# Side-chain substitutions in a minibinder against NinB

The target is the NinB protein from Burkholderiaceae.

Target sequence: MDKQIFTLTRTNRRFVAETIRDSPDGHMVIVSEPTRTLDQNALLWPLLTEVSRQVVWYGRKLSQNQWKSFFTAALFGMDVVPNMDGTGFVALGERTSTMSKKKFSELIELIFAFGAERNVRFAAPKDQYLARV

Starting binder: MTFEELLEKYKDKIPPEEYERYKKLYEEVKERVKKGLPVPELYLGDLVIPSPEESFLIGYISISSKNPEMRKEALKLLQEKQ

Predicted complex (target, then binder):
């Protein structure tokens, strides 16, 4: 399901209003304060972008969302079950909307440790990201 | 570090059922490779985690172990095996 998400600013209010006007009947509109999940994703995204751009992982480059899924799976652990046809296994995801500050810091640490092993250049030092947690 | 060394290091630090599961999977994967059969694939959404023999089990452990230190070490080992 595609979502359009905007952070309202003084300069985009008209565009957001036009988007709502042009949306099909039956679509939902939600206006709320930003959640910590949105703030966490905004901080995390530059890190995932550099890994996605610079790392070849077993012959391929993964997307930012694939790296996010893999790092979070490694951080939290996931149940793994056989798939329906018995040829492999599927990881069962936990639904979490936010991470605690401690877990989010650990995720940043994991990404930087992983990137260091592969000589990933990040836009800023780790401590700059950890200070924003 | 090898897969066997990782598994032995954590033998007493994971549930016995988890240890036995990894041993059983390792033997099954080795038999498949010996017979020229496909190694199982592990899916995390639309990502297929690497499936070469030892890397499959290391990848499996890196997201499935109940011991977070074992998961961390498996992830490090997985990137080293590349």
């Amino acid at each position: 399901m595609d979502k359009q998400i905007f952070t309202l600013t003084r300069t985009n209010r008209r565009f957001v209003a036009e988007t709502i006007r042009d949306s099909p009947d039956g679509h939902m509109v939600i206006v709320s304060e930003p959640t910590r999940t949105l703030d966490q994703n905004a901080l995390l995204w530059p890190l995932l972008t550099e890994v996605s751009r610079q790392v070849v992982w077993y012959g391929r480059k993964l997307s930012q969302n694939q790296w996010k899924s893999f790092f979070t799976a490694a951080l939290f652990g996931m149940d793994v079950v056989p798939n329906m046809d018995g040829t492999g296994f599927v990881a069962l995801g936990e639904r979490t909307s936010t991470m605690s500050k401690k877990k989010f810091s650990e995720l940043i640490e994991l990404i930087f440790a992983f990137g260091a092993e592969r000589n990933v250049r990040f836009a800023a030092p780790k401590d700059q990201y950890l200070a924003r947690v | 570090m090898t897969f066997e060394e990782l598994l032995e290091k954590y033998k007493d630090k994971i549930p016995p059922e988890e240890y036995e599961r990894y041993k059983k999977l390792y033997e099954e994967v080795k038999e498949r490779v010996k017979k020229g059969l496909p190694v199982p694939e592990l899916y995390l959404g639309d990502l297929v985690i690497p499936s070469p023999e030892e890397s499959f089990l290391i990848g499996y452990i890196s997201i499935s172990s109940k011991n977070p230190e074992m998961r961390k070490e498996a992830l490090k080992l997985l990137q080293e095996k590349q």

All structures, and every verdict on whether binding rises, falls or holds, come from computation rather than measurement.

## The binder's strand and adjoining loop

Problem: What happens when the binder's loop takes leucine 44 to phenylalanine and leucine 47 to phenylalanine?

Solution: Predicted binding is greatly reduced. Binder Phe44 gains target Ala91 but loses Met78, while binder Phe47 leaves target Leu62 and Phe70 for Gln66. Binder Ile63 and Leu78 also lose target Phe70, suggesting that the bulkier rings disturb the surrounding packing.

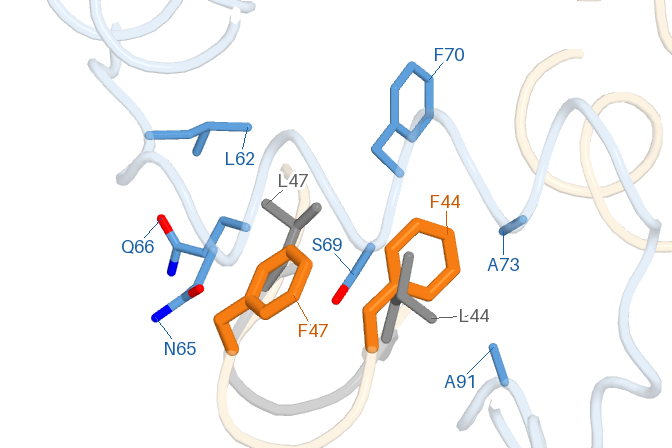
Phenylalanines 44 and 47 near target Leu62, Gln66 and Phe70, with old side chains gray, new ones orange and target residues blue. These views use one predicted model apiece and draw its polar contacts as dashes; only those that persist from model to model count as bonds in the text.

Problem: How does the starting binder respond to leucine 25 to phenylalanine, aspartate 46 to glycine, phenylalanine 56 to tyrosine and leucine 75 to arginine?

Solution: Predicted binding is sharply reduced, and no reliable complex emerges. In the baseline, binder Leu25 and Phe56 touch target Phe89, Asp46 hydrogen-bonds to target Gln66, and Leu75 meets target Phe70 and Leu110. Arginine may suit that last, nonpolar site poorly, though no substitution is isolated.

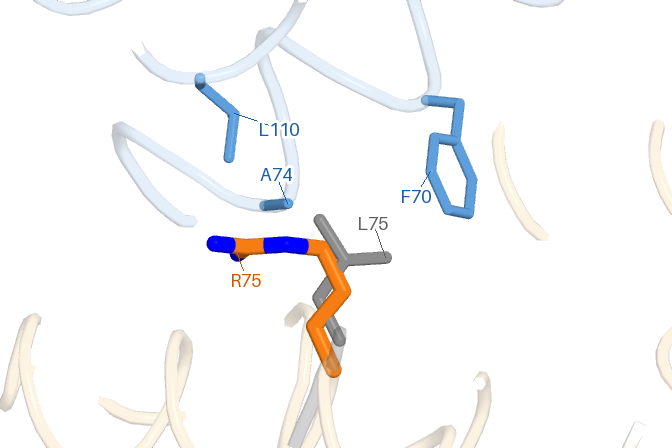
Leucine 75 to arginine beside target Phe70, Ala74 and Leu110.

Problem: What follows from tyrosine 43 to tryptophan, leucine 47 to arginine, leucine 78 to alanine and glutamine 82 to lysine?

Solution: The reduction in predicted binding is large, with placement uncertain. Baseline Tyr43 pairs with the target's strand, Leu47 touches target Leu62 and Phe70, and Leu78 and Gln82 meet target Trp57 and Tyr58. Replacing both leucines plausibly costs hydrophobic contact.

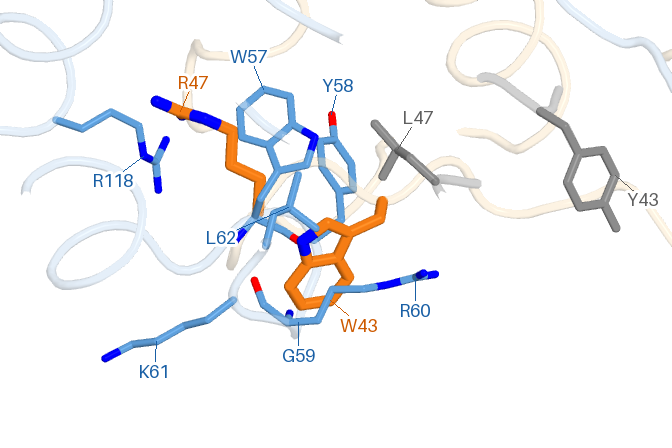
Tyrosine 43 to tryptophan and leucine 47 to arginine, overlaid on the baseline pose, with target Trp57 through Leu62.

## The C-terminal helix

Problem: What is the effect of tyrosine 43 to valine in the strand and glutamate 80 to tryptophan in helix 4?

Solution: Predicted binding is improved, and this mutant becomes the baseline. Binder Val43, a good strand former, gives up contact with target Val90 but keeps the backbone hydrogen bonds to Phe89 and Ala91. Binder Glu80 lay near the like charge of target Glu117; tryptophan instead lies against target Val55, Trp57, Trp67, Phe114 and Arg118. Either substitution could be responsible.

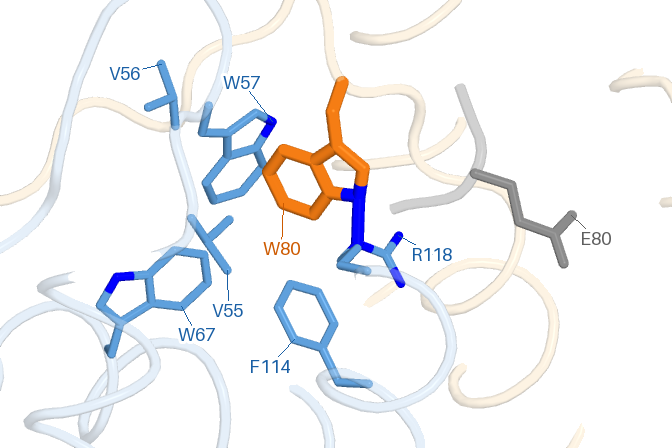
Glutamate 80 to tryptophan among target Val55, Trp57, Trp67, Phe114 and Arg118.

Problem: How does this baseline fare with leucine 47 to glycine, valine 48 to isoleucine, lysine 66 to arginine and leucine 78 to threonine?

Solution: It shows much reduced predicted binding. Binder Gly47 loses target Leu62, the backbone bond from binder position 48 shifts from target Arg60 to Gln66, and binder Arg66 lacks lysine's salt bridge to target Asp79. Binder Thr78 hydrogen-bonds to target Arg118 but loses Phe70. Weaker nonpolar packing is a likely contributor.

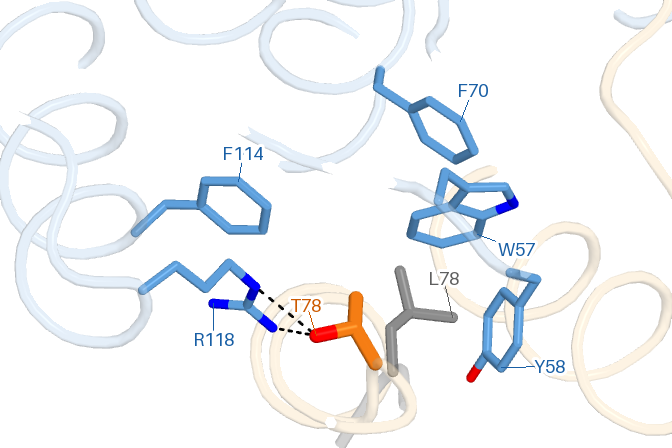
Leucine 78 to threonine near target Trp57, Phe70 and Arg118.

Problem: What do serine 62 to methionine in helix 3 and glutamine 79 to methionine in helix 4 do?

Solution: Predicted binding is essentially unchanged, so the baseline stays. Binder Met62 rests on target Phe70 and Ala74, which serine only grazes. Binder Met79 trades a backbone bond to target Tyr58 for one to Arg118 and reaches Trp57, Trp67, Phe70 and Phe114. Losses elsewhere, including binder Leu42 against target Val80, may offset this.

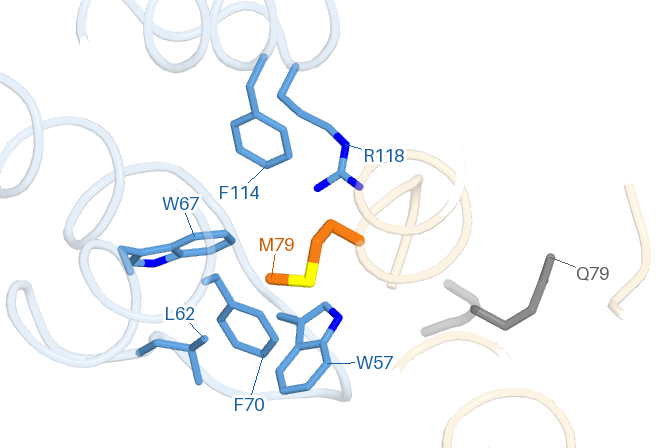
Glutamine 79 to methionine among target Trp57, Trp67, Phe70 and Phe114.

## Helix 3 and its neighbours

Problem: What if serine 62 to methionine comes with tyrosine 60 to phenylalanine and lysine 72 to leucine?

Solution: The result is improved predicted binding, and all three substitutions are carried forward. Binder Phe60 retains target Val80 and Phe89 without the hydroxyl, and Met62 again covers target Phe70 and Ala74. Binder Leu72 meets target Ala74 and Leu110, where lysine had no lasting contact. Together they probably match this nonpolar face better.

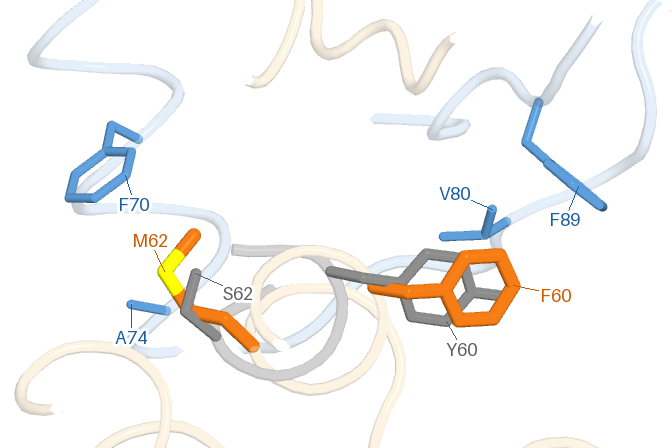
Tyrosine 60 to phenylalanine and serine 62 to methionine with target Phe70, Ala74, Val80 and Phe89.

Problem: What comes of phenylalanine 60 to methionine, isoleucine 63 to valine and glutamine 79 to methionine?

Solution: Predicted binding is reduced. Binder Met60 keeps target Val80 and Phe89, and Met79 again enters the aromatic patch around target Trp57. Binder Val63 holds its backbone bond to target Met78 but no longer packs against it, touching Ala91 instead. The shorter side chain may be the cost.

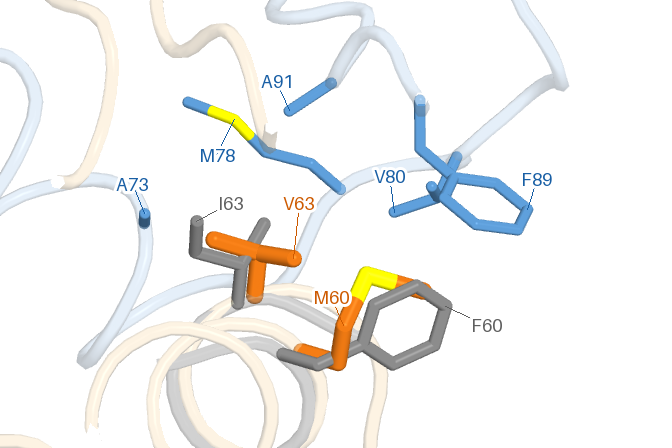
Isoleucine 63 to valine and phenylalanine 60 to methionine near target Met78, Val80 and Phe89.

Problem: How do arginine 21 to leucine, phenylalanine 60 to valine, methionine 62 to valine and tryptophan 80 to tyrosine affect the baseline?

Solution: They leave predicted binding greatly reduced, with no dependable pose. Leucine cannot make binder Arg21's side-chain bond to the backbone of target Val80, and tyrosine offers less surface than binder Trp80. The valines, short and unfavorable in helices, may fail to reach target Phe89 and Phe70.

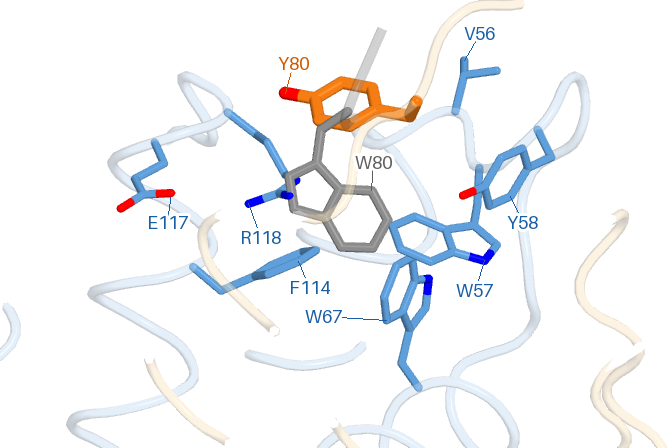
Tryptophan 80 to tyrosine beside target Trp57, Trp67 and Phe114.

Problem: What results from valine 43 to phenylalanine, phenylalanine 60 to valine, methionine 62 to leucine and glutamine 79 to tyrosine?

Solution: Predicted binding is strongly reduced, and the arrangement is unresolved. Baseline Val43 now touches target Val90, Met62 covers target Phe70, and Gln79 meets target Tyr58. Valine at binder position 60 is again suspect, but the accompanying substitutions prevent a firm attribution.

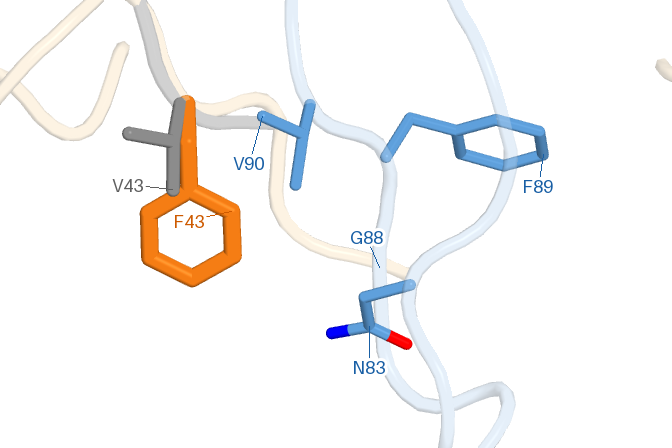
Valine 43 to phenylalanine near target Gly88, Phe89 and Val90.

Problem: What about phenylalanine 60 to asparagine with arginine 71 to glutamate in helix 4?

Solution: A large reduction in predicted binding follows, without a credible complex. Asparagine puts a polar group where binder Phe60 meets target Val80 and Phe89. Binder Arg71 donates hydrogen bonds to the backbone of target Ala74 and Leu75, which glutamate's side chain cannot do. Either loss could matter.

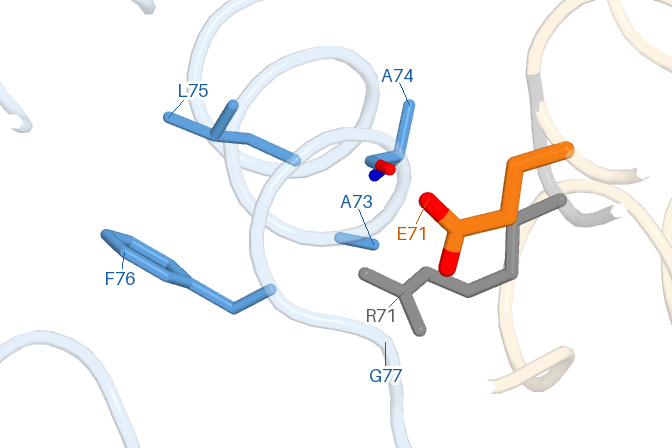
Arginine 71 to glutamate beside target Ala73 through Gly77.

Problem: How does a mutant with leucine 42 to proline, aspartate 46 to tyrosine, phenylalanine 60 to tryptophan and glutamine 79 to glutamate compare?

Solution: Its predicted binding is heavily reduced, and it cannot be placed with confidence. Baseline Leu42 and Phe60 share target Val80 and Phe89; proline may distort the strand there, and tryptophan may crowd it. Binder contacts from Asp46 to target Gln66 and from Gln79 to target Tyr58 are also at stake.

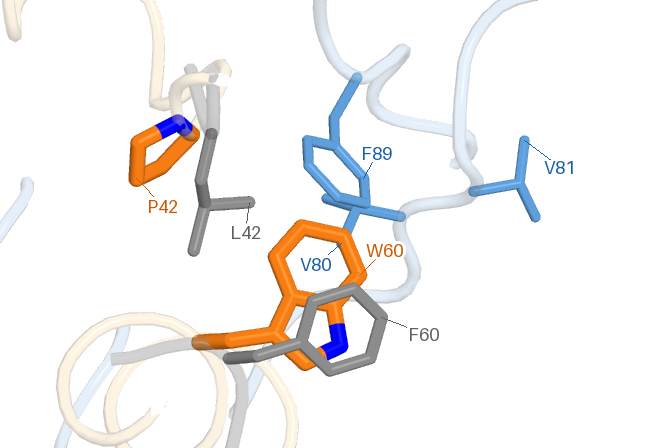
Phenylalanine 60 to tryptophan and leucine 42 to proline near target Val80 and Phe89.

## Across the strand and helices

Problem: What is the effect of valine 43 to isoleucine and tryptophan 80 to leucine?

Solution: Predicted binding is about the same, and the baseline is retained. Binder Ile43 preserves the strand pairing and contact with target Val90. Binder Leu80 makes no persistent contact, so tryptophan's extensive packing around target Trp57 appears dispensable.

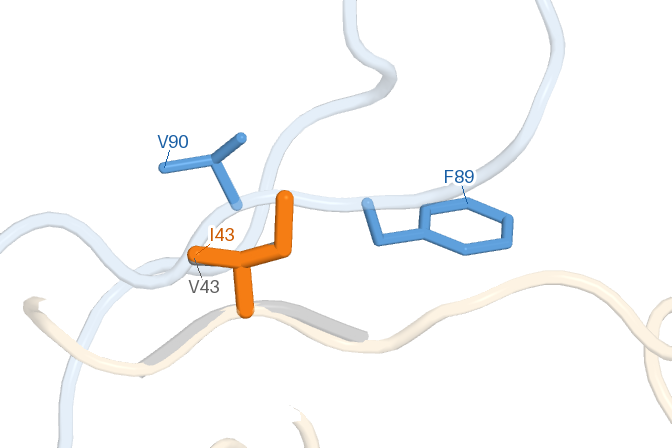
Valine 43 to isoleucine beside target Phe89 and Val90.

Problem: What happens with glutamate 41 to aspartate, leucine 44 to tyrosine, aspartate 46 to serine and arginine 71 to methionine?

Solution: Predicted binding ends up far lower, with no trustworthy pose. Baseline Glu41 and Asp46 bond through their backbones to target Phe89 and Gln66. Tyrosine may crowd binder Leu44's site at target Ser69, Ala73 and Met78, while methionine cannot reproduce binder Arg71's hydrogen bonds.

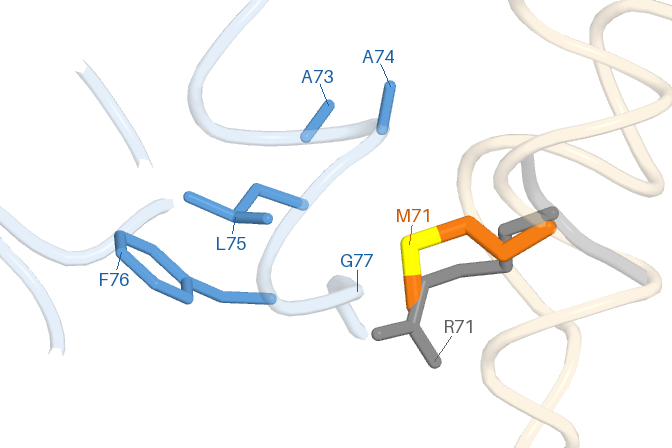
Arginine 71 to methionine, overlaid on the baseline pose, beside target Ala73 through Gly77.

Problem: What follows from isoleucine 49 to methionine, phenylalanine 60 to methionine, glutamine 79 to methionine and tryptophan 80 to glutamate?

Solution: This mutant has improved predicted binding and replaces the baseline. Binder Met49 only brushes target Trp57, which isoleucine packed against, and Met60 retains target Val80 and Phe89. Binder Met79 takes over target Trp57, Phe114 and Arg118 as Glu80 loses contact, and binder Leu78 and Gln82 engage target Tyr58. Met79 brought no gain in mutants containing Trp80, so the two may compete for one patch.

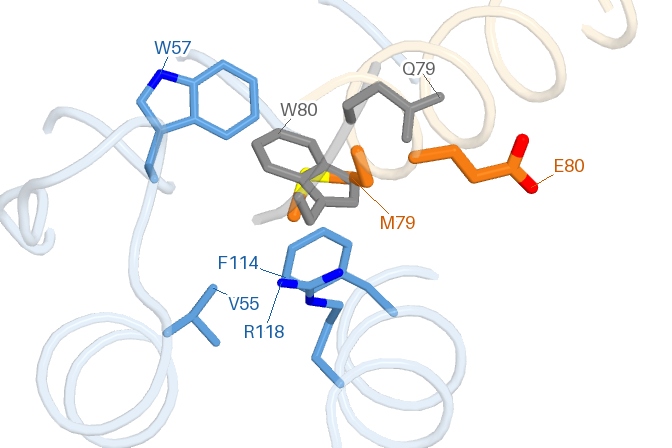
Tryptophan 80 to glutamate and glutamine 79 to methionine near target Trp57, Phe114 and Arg118.

Problem: How does this baseline respond to glutamate 41 to proline, serine 64 to threonine and lysine 66 to alanine?

Solution: Predicted binding is greatly reduced. Binder Pro41, lacking an amide hydrogen, loses the backbone bonds to target Thr87 and Phe89, probably fraying the strand pairing. Binder Thr64 still touches target Val80, and Ala66 gives up only a faint contact with target Asp79.

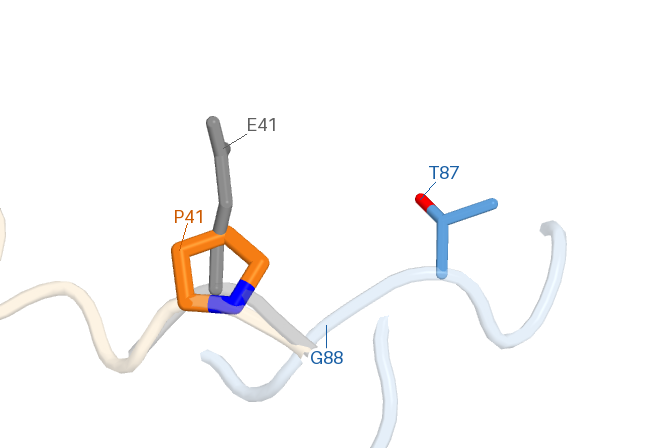
Glutamate 41 to proline beside target Thr87 and Gly88.

Problem: What do leucine 47 to isoleucine and isoleucine 63 to valine do?

Solution: They reduce predicted binding. Binder Ile47 keeps target Gln66 but loses Leu62. Binder Val63 keeps its backbone bond to target Met78 but loses Ala73 and Val80. Both mutants containing Val63 fare worse, suggesting that isoleucine's extra carbon matters, though it is never tested alone.

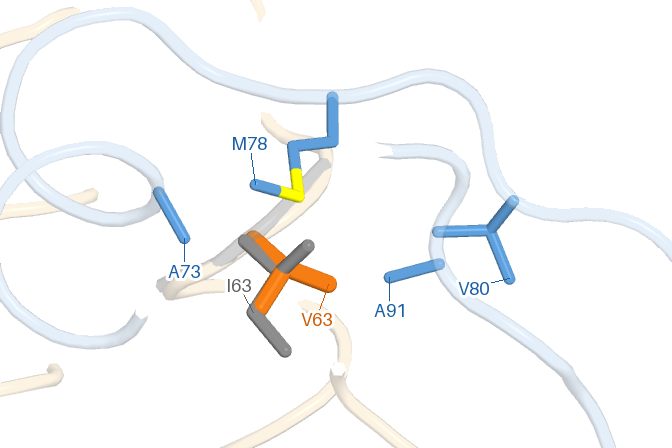
Isoleucine 63 to valine near target Ala73, Met78 and Val80.

## What NinB asks of a binder

The best design differs from the start by Val43, Met49, Met60, Met62, Leu72 and Met79. Its predicted binding is greatly improved, and its interface is confidently modelled.

Final binder: MTFEELLEKYKDKIPPEEYERYKKLYEEVKERVKKGLPVPELVLGDLVMPSPEESFLIGMIMISSKNPEMRLEALKLLMEKQ

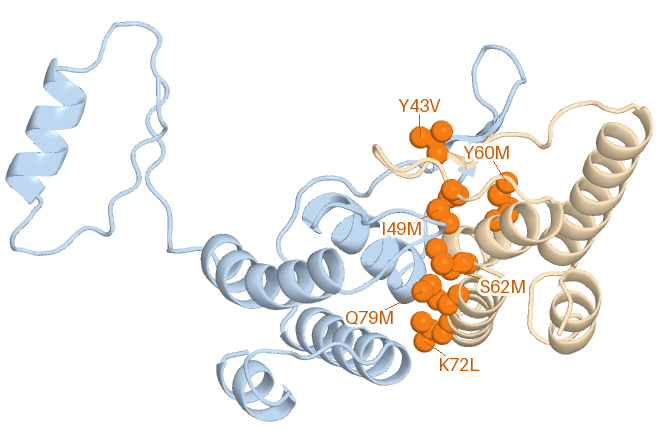
The final complex, with the target pale blue, the binder pale orange and side chains that differ from the start as orange spheres.

The predictions favor an intact binder strand at positions 41 to 43, paired with the target backbone at Thr87, Phe89 and Ala91. Valine or isoleucine suits position 43.

They also favor fitted hydrophobic side chains on the binder: leucines at 44, 47, 75 and 78, isoleucine at 63, and methionine or phenylalanine at 60 against target Val80 and Phe89. Binder Met62 and Leu72 cover the helical face around target Ala74. One large nonpolar residue, Met79 or Trp80, seems enough for the patch at target Trp57 and Phe114. Binder Arg71 supplies hydrogen bonds to the target backbone, and Asp46 bonds to target Gln66.

The predictions argue against proline in the strand, aromatic rings at 44, replacing Leu47 or Arg71, shortening Ile63, and valine, asparagine or tryptophan at 60. Each warning comes from combined substitutions, so individual blame remains an inference.